# Designing a minibinder against ferrous iron transport protein A

The target was ferrous iron transport protein A from Comamonadaceae, or possibly one domain of it: MTLDQWPSHVPARVRELARPSSQDLRDLVLRLTEIGFVPGEVVHIMATGLLGREPLAVRLGHTTFALRQREAQLVDVEALDAGVAGPGREWP

The starting design was a helical minibinder of 69 residues: MSLREEVLRKMREFEELARRVPPSPPILEYGEILREIALNSIRMGDVLGLEYVLEEYEEIIEAIRRASQ

In silico complex, binder last:
């Protein structure tokens, strides 16, 4: 599931970035990598633009970044395993 | 003028305008989020983040001005 489809305020873990198929997508993937969207990082959507769905304000660790929908679509995410049924949670 | 300087100028413009013409709570909250992103983007060298924030500051400044007329 991509980050843009993930529910707001729900933490997720970055699984991988999409493989870029064009120069435009390569530049976006490079930006995402440089600001820290790498496998294992915990992210959540804090907010969206006032009247629309973008930009998304995304918390990555302790830092907040702005993404557009097409950038969030490049981030594949997964649920945190620790929240399934365990009595304790271990987050990174 | 650099992109970083443009963003900082718009941030100051929004803050000054908001003091004189207080906007709705949702606009104020969004402005606080934009400020955090702007400062992070400057620190990280995130050029696209700066571009997005500049556009958003321009939009919320315009929204305040239209609502005040």
């Amino acid at each position: 599931m991509t980050l843009d489809q993930w529910p707001s305020h729900v933490p997720a873990r970055v699984r991988e970035l999409a493989r870029p198929s064009s120069q435009d997508l390569r530049d976006l993937v490079l930006r995402l990598t440089e600001i820290g969207f790498v496998p294992g990082e915990v992210v959540h959507i804090m907010a969206t633009g006032l009247l629309g769905r973008e930009p998304l304000a995304v918390r990555l660790g302790h830092t907040t970044f702005a993404l557009r929908q097409r950038e969030a679509q490049l981030v594949d995410v997964e649920a945190l395993d620790a929240g399934v049924a365990g009595p304790g949670r271990e987050w990174p | 003028m650099s992109l970083r300087e443009e963003v900082l100028r718009k941030m100051r413009e929004f803050e000054e305008l908001a003091r004189r013409v207080p906007p709705s709570p949702p606009i104020l909250e969004y402005g606080e989020i934009l400020r955090e992103i702007a400062l992070n983007s400057i620190r990280m060298g995130d050029v696209l983040g700066l571009e997005y924030v500049l556009e958003e500051y321009e939009e919320i400044i315009e929204a305040i001005r239209r609502a005040s007329q």

The site centred on the target's strand residues A57, R59 and T63 to L67. Around them lay helical residues R31, I35 and E71, loop residue R68, and a stretch from M46 to P55. The binder met this surface with its second and third helices and the loop joining them.

All structures and binding outcomes here were computational predictions, and none was measured. Each variant was compared with the baseline, the best design up to that point.

## The target's arginines and central strand

With E36->V + Y52->D + E55->D, the modelled interface deteriorated sharply. In the baseline, binder E36 formed a salt bridge with target R59 and a hydrogen bond to T64. Binder Y52 lay against target A66, L67, R68 and E71, hydrogen-bonding to the last, while binder E55 paired with R68. Valine cannot make those polar bonds, and aspartate is shorter than either residue it replaced. No reliable pose emerged, and the loss could not be assigned to one substitution.

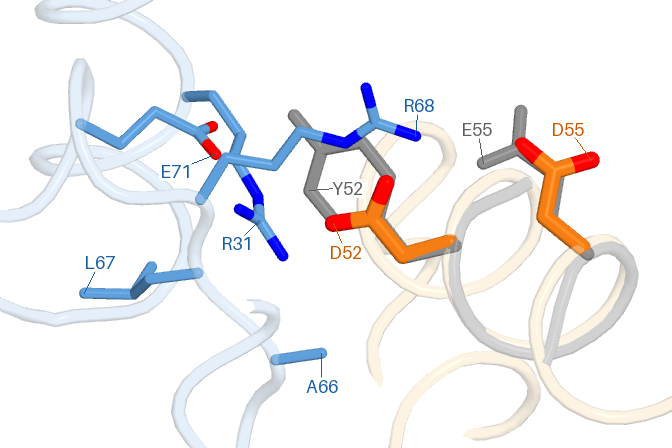
Y52->D and E55->D, laid onto the earlier design's pose near target A66, R68 and E71, with old side chains gray, new ones orange and target residues blue. Throughout, dashed lines are the polar contacts of just the one model drawn; the text counts only contacts that most of the models share.

N40->G + D46->S also caused a large deterioration, leaving the binder's placement uncertain. Binder N40 had touched target T63 and hydrogen-bonded to the backbone of T64, and D46, in the connecting loop, had formed a salt bridge with target R31. Glycine has no side chain and tends to destabilize helices, while serine has no charge, so either could have contributed.

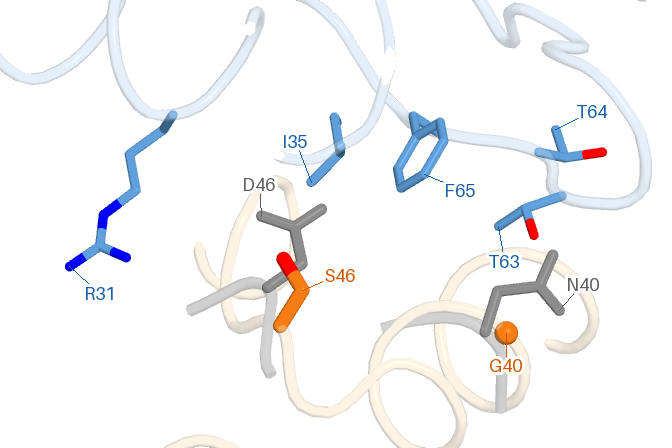
N40->G and D46->S beside target R31, T63 and T64.

The modelled interface deteriorated with Y30->F + E55->R. On the binder's second helix, Y30 had rested against target G49 and L50, whereas phenylalanine kept only L50. On the third helix, arginine at 55 replaced the salt bridge to target R68 with two positive charges close together. Repulsion was a plausible cause, though it was not separated from the ring change.

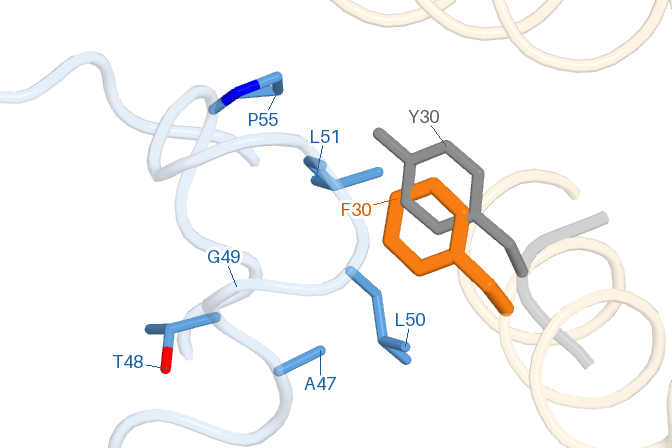
Y30->F near target A47, G49 and L50.

Pairing D46->E + E55->R made the modelled interface much worse, and no dependable pose was found. The original binder acids had engaged target R31 and R68, respectively. Glutamate preserved the charge at 46 but lengthened the side chain, and arginine reversed the charge at 55, so both pairings may have been disturbed.

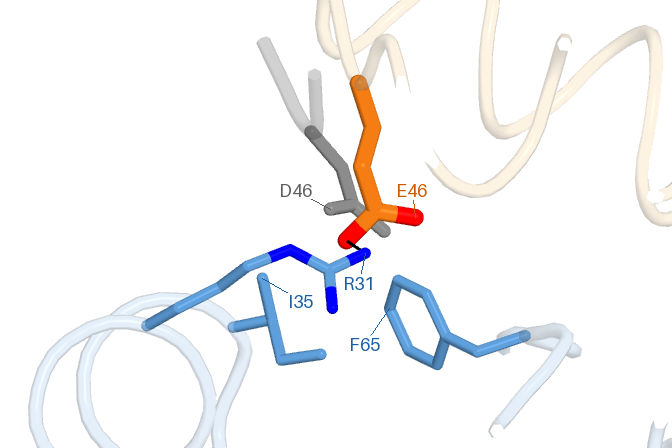
D46->E near target R31, I35 and F65.

A steep deterioration followed D46->Y + E56->D + I60->V. Tyrosine put a bulky neutral ring where the binder had offered an acid to target R31. The other substitutions shortened third-helix side chains that had touched target P55 and L50, respectively. Without a trustworthy pose, their separate effects could not be read.

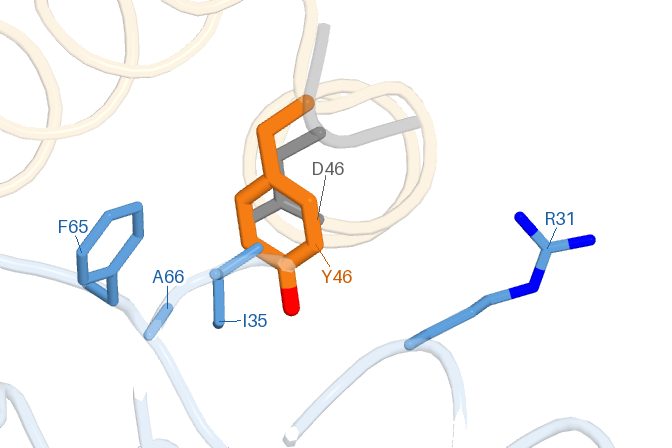
D46->Y with target R31, I35, F65 and A66.

For I33->Y + D46->E, the modelled interface deteriorated. Binder I33 had only grazed target A47 and A57, while tyrosine settled against M46 and A47. Binder E46 kept the salt bridge to target R31 and also reached I35. The contacts did not explain the decline, a reminder that touching more of a target need not mean fitting it better.

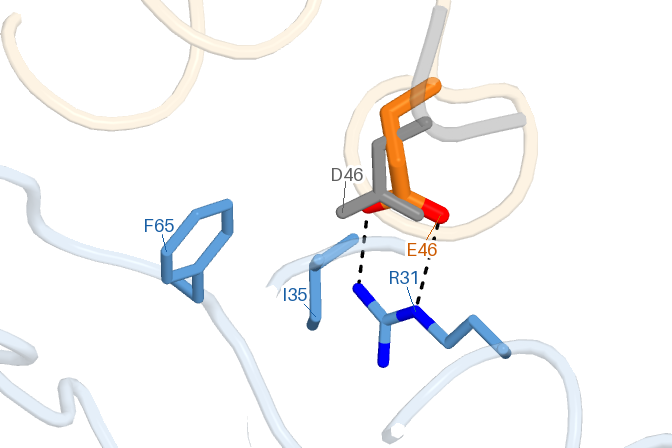
D46->E shown against target R31, I35 and F65.

D46->A alone made the modelled interface deteriorate severely, with no credible pose remaining. Alanine removed the carboxylate that had paired with target R31. This single substitution established the importance of the binder's aspartate, probably through that salt bridge and perhaps also through the shape of the loop.

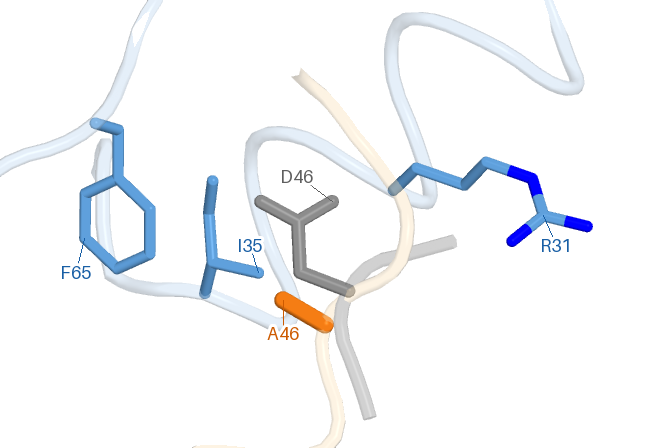
D46->A beside target R31, I35 and F65.

M44->R + Y52->D led to a deterioration in the modelled interface. Binder R44 still touched target F65, as methionine had. Binder D52 retained A66 and gained a salt bridge to target R68, but lost L67 and brought its negative charge near E71, the tyrosine's former hydrogen-bond partner. Elsewhere, binder Y30 lost target G49, and binder N40 lost its bond to T64. An acid seemed a poor match for a patch carrying both charges, although R44 may have shared the blame.

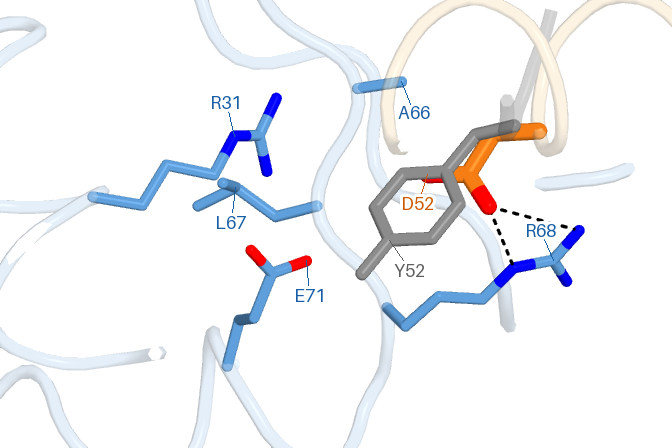
Y52->D among target A66, L67, R68 and E71.

## The target's G49 to P55 loop and the neighbouring R68 patch

With R9->E + P25->D + I60->V, the modelled interface improved, and this variant became the baseline. Binder positions 9, in the first helix, and 25, in a loop, had no persistent target contact before or after. Valine at 60 touched target L50, as isoleucine had, and binder E56 gained a hydrogen bond to the backbone of that leucine. A subtle repositioning or the added negative charge might have helped, but no substitution could be credited individually.

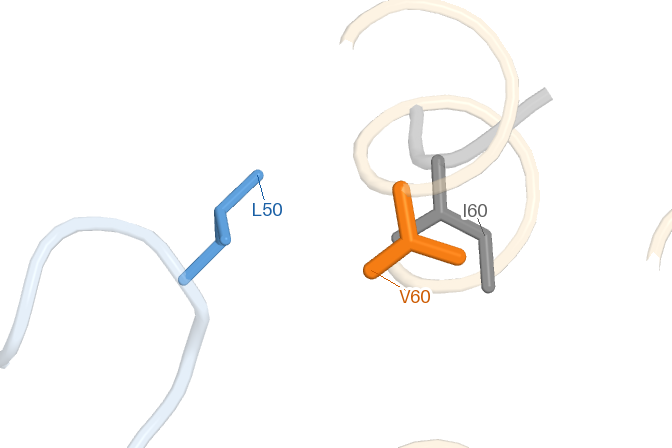
I60->V next to target L50.

Y30->Q + Y52->W + E56->V produced a major deterioration, and the pose became unreliable. Glutamine removed the binder ring that now lay against target A47 and G49. Tryptophan enlarged the ring at 52 and lacked the hydroxyl suited to target E71. Valine at 56, beside target P55, could not supply the hydrogen bond to the L50 backbone. Any of these might have mattered.

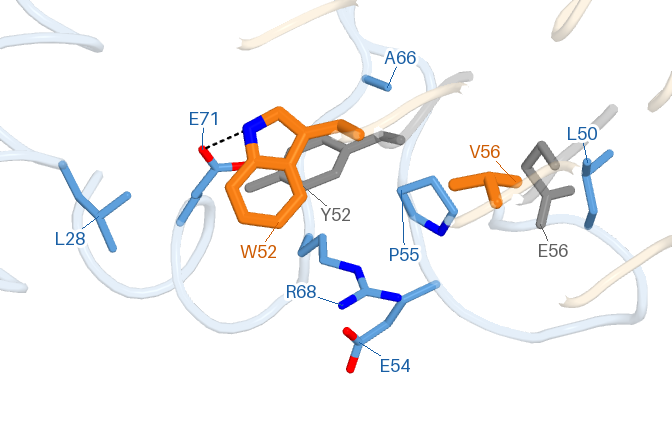
Y52->W and E56->V near target L50, P55, A66, R68 and E71.

The modelled interface also deteriorated greatly with L48->I + Y52->F, which gave no convincing pose. Binder L48 had leaned against target R31, and isoleucine moved its branch point closer to the helix backbone. Phenylalanine kept the ring at 52 but could not hydrogen-bond to target E71. The result suggested that leucine's shape, tyrosine's hydroxyl, or both were important.

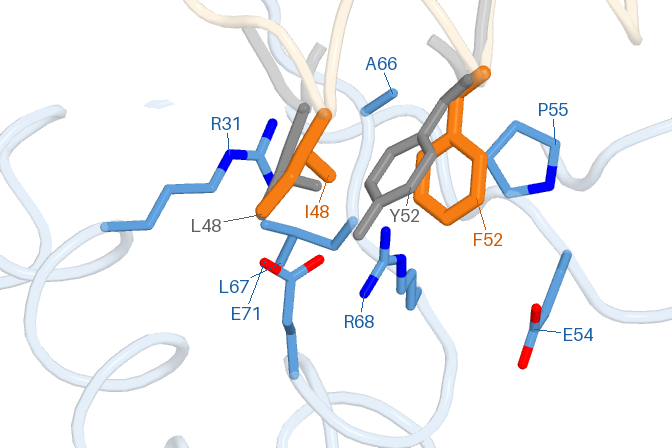
Y52->F and L48->I beside target R31, A66, R68 and E71.

On its own, D46->N brought a drastic deterioration and left the binder without a well-defined placement. Asparagine is nearly the same size and shape as aspartate, but being neutral it cannot form the salt bridge to target R31. Together with the alanine result, this pointed to a need for charge. The glutamate variants had also lost ground, albeit with other substitutions present, so charge alone might not suffice.

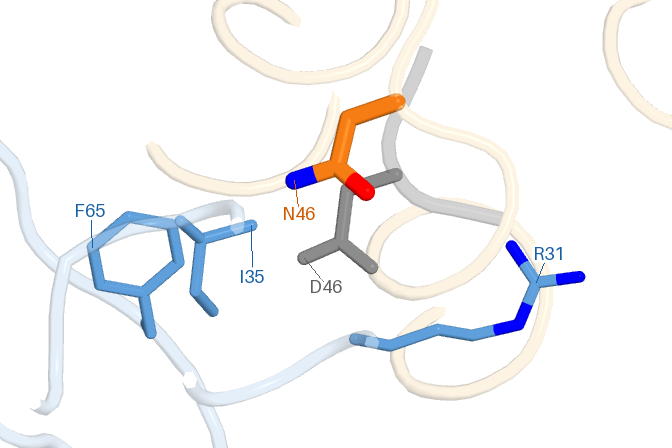
D46->N near target R31, I35 and F65.

Under Y30->K + Y52->V + V60->I, the modelled interface deteriorated. Binder K30 touched target L50 in place of A47 and G49. Binder V52 met target P55, A66 and R68 but lost L67 and E71, including the hydrogen bond. The restored I60 made no lasting contact, and binder N40 lost its bond to target T64. Removing the two tyrosines plausibly loosened the fit, though neither was tested alone.

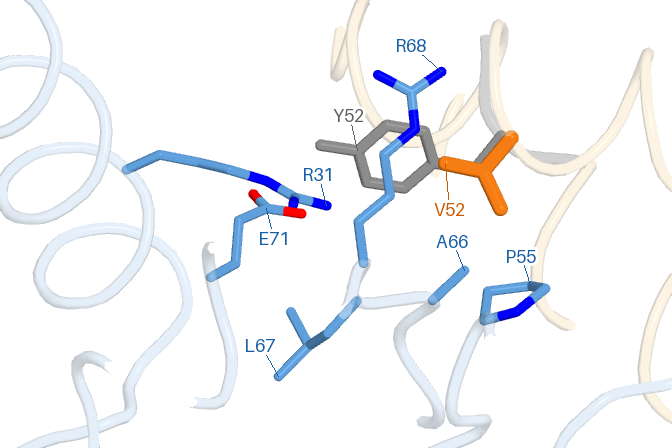
Y52->V among target P55, A66, L67, R68 and E71.

The single substitution E56->K made the modelled interface deteriorate heavily, and no pose could be trusted. The binder's glutamate had rested against target P55 and hydrogen-bonded to the backbone of L50. A carboxylate can accept a hydrogen bond from a backbone NH, which lysine's charged tip cannot. Losing that ability, or bringing positive charge near target R53, may have been responsible.

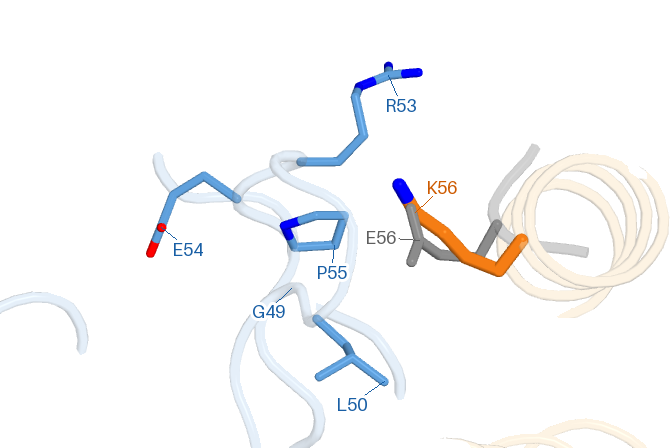
E56->K beside target G49, L50, R53, E54 and P55.

E55->Y caused the modelled interface to deteriorate. The binder gave up its salt bridge to target R68, and the tyrosine only brushed target R53. Binder I33 gained contact with target M46, but this did not compensate. The salt bridge therefore appeared useful, although the binder could still be placed without it.

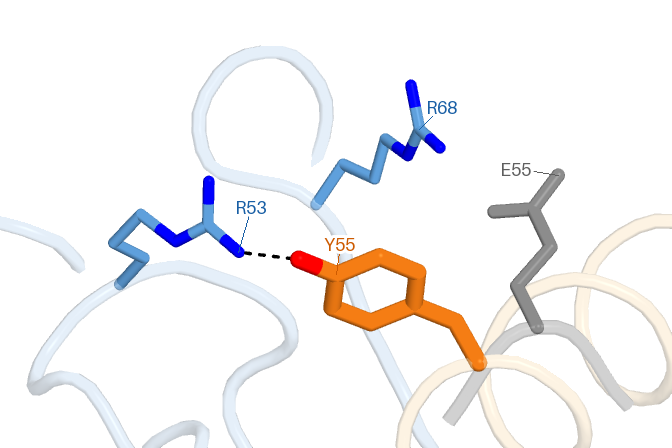
E55->Y near target R53 and R68.

## The edges of the interface

The modelled interface improved with M44->I + E51->R, and both were carried into the baseline. Isoleucine, near the end of the binder's second helix, kept methionine's contact with target F65. Position 51, on the third helix, had no sustained target contact as either residue. Binder I33 gained target M46, while binder N40 lost its bond to the T64 backbone, which was evidently dispensable here. A less flexible hydrophobic side chain may have suited F65, but its effect was not isolated from the charge reversal.

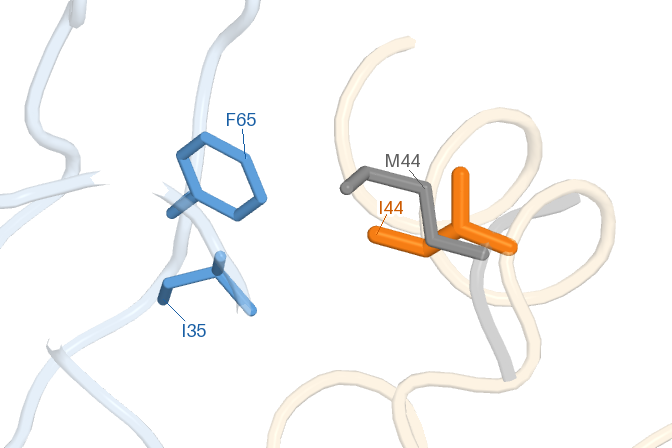
M44->I beside target I35 and F65.

L50->A, in the binder's third helix, improved the modelled interface and was kept as well. Neither leucine nor alanine there touched the target consistently. The only contact change was that binder E36 no longer nestled against target T64, although their hydrogen bond remained. The contacts did not account for the gain, which may have arisen within the binder, since alanine favors helices.

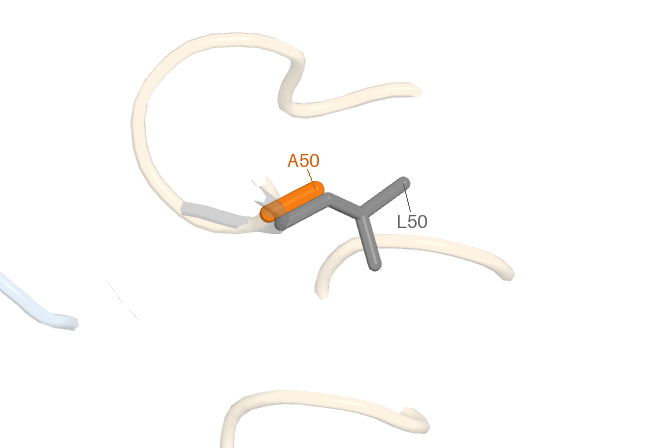
L50->A on the binder, with no target residue close enough to be drawn.

I44->Y + E56->L resulted in a large deterioration of the modelled interface. Binder I44 had by now only skimmed target I35 and F65, and tyrosine met T63 instead. Binder L56 retained target P55 but lost G49 and the hydrogen bond to the L50 backbone. Elsewhere, binder E36 and N40 regained interactions with target T64, and D46 reached target I35. However, binder Y30 lost target A47, I37 lost A57, and Y52 lost its bond to E71. These scattered changes suggested that the whole binder had shifted.

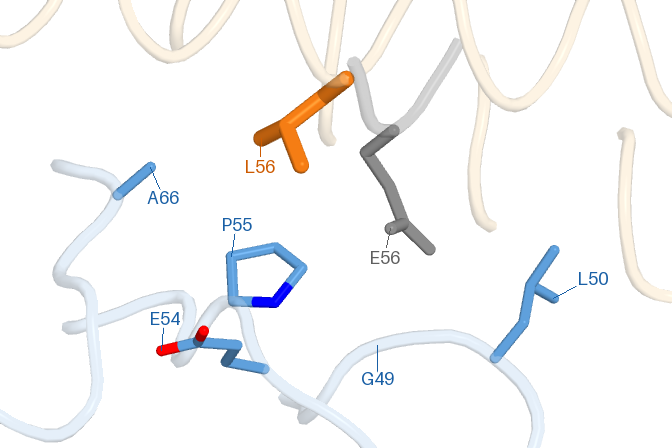
E56->L near target G49, L50 and P55.

With I27->L + E56->P, the modelled interface deteriorated. Leucine at binder position 27 made fuller contact with target L50 than isoleucine had. Proline at 56 still met target P55 but lost G49 and the backbone hydrogen bond, and binder E55 lost its salt bridge to target R68. Proline may have distorted the third helix, though it was not tested alone.

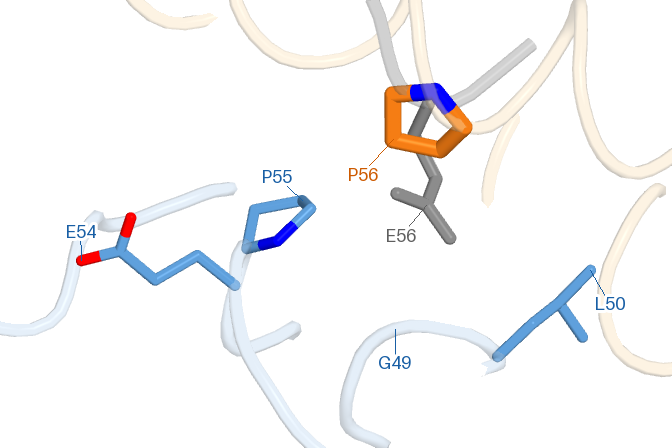
E56->P beside target G49, L50, E54 and P55.

## The interface as a whole

The best design carried R9->E + P25->D + M44->I + L50->A + E51->R + I60->V: MSLREEVLEKMREFEELARRVPPSDPILEYGEILREIALNSIRIGDVLGARYVLEEYEEVIEAIRRASQ

Its modelled interface was greatly improved over the start, and its pose was predicted with confidence. The retained substitutions all lay at the margins of the interface or away from it, leaving the central contact residues in place.

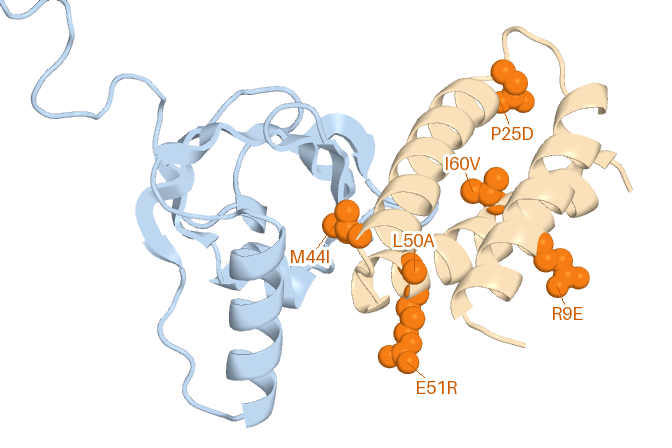
The whole final complex, with the target pale blue, the binder pale orange and side chains that differ from the start as orange spheres.

For this target, the predictions favored acidic binder side chains facing its arginines. The strongest case was aspartate at 46 opposite target R31, followed by glutamate at 55 opposite R68. They also favored glutamate at 56, which met target G49 and P55 and bonded to the L50 backbone. Tyrosine was preferred at 52, spanning target A66 to R68 and hydrogen-bonding to E71, although it was only ever replaced alongside other substitutions.

The favored design also kept E36 against target R59 and T64, L48 against R31, and Y30 and I33 against A47 and M46, respectively. Binder I37 provided a hydrophobic centre over target A57 and T64 to A66. None of these positions was tested alone, and I37 was never varied.

The predictions disfavored neutralizing binder position 46, placing positive charge at 55 or 56, and trading the hydrogen-bonding side chains at 52 and 56 for purely hydrophobic ones. They favored preserving this polar network, keeping compact hydrophobic residues at 44 and 60, and seeking further gains around and behind the binding face.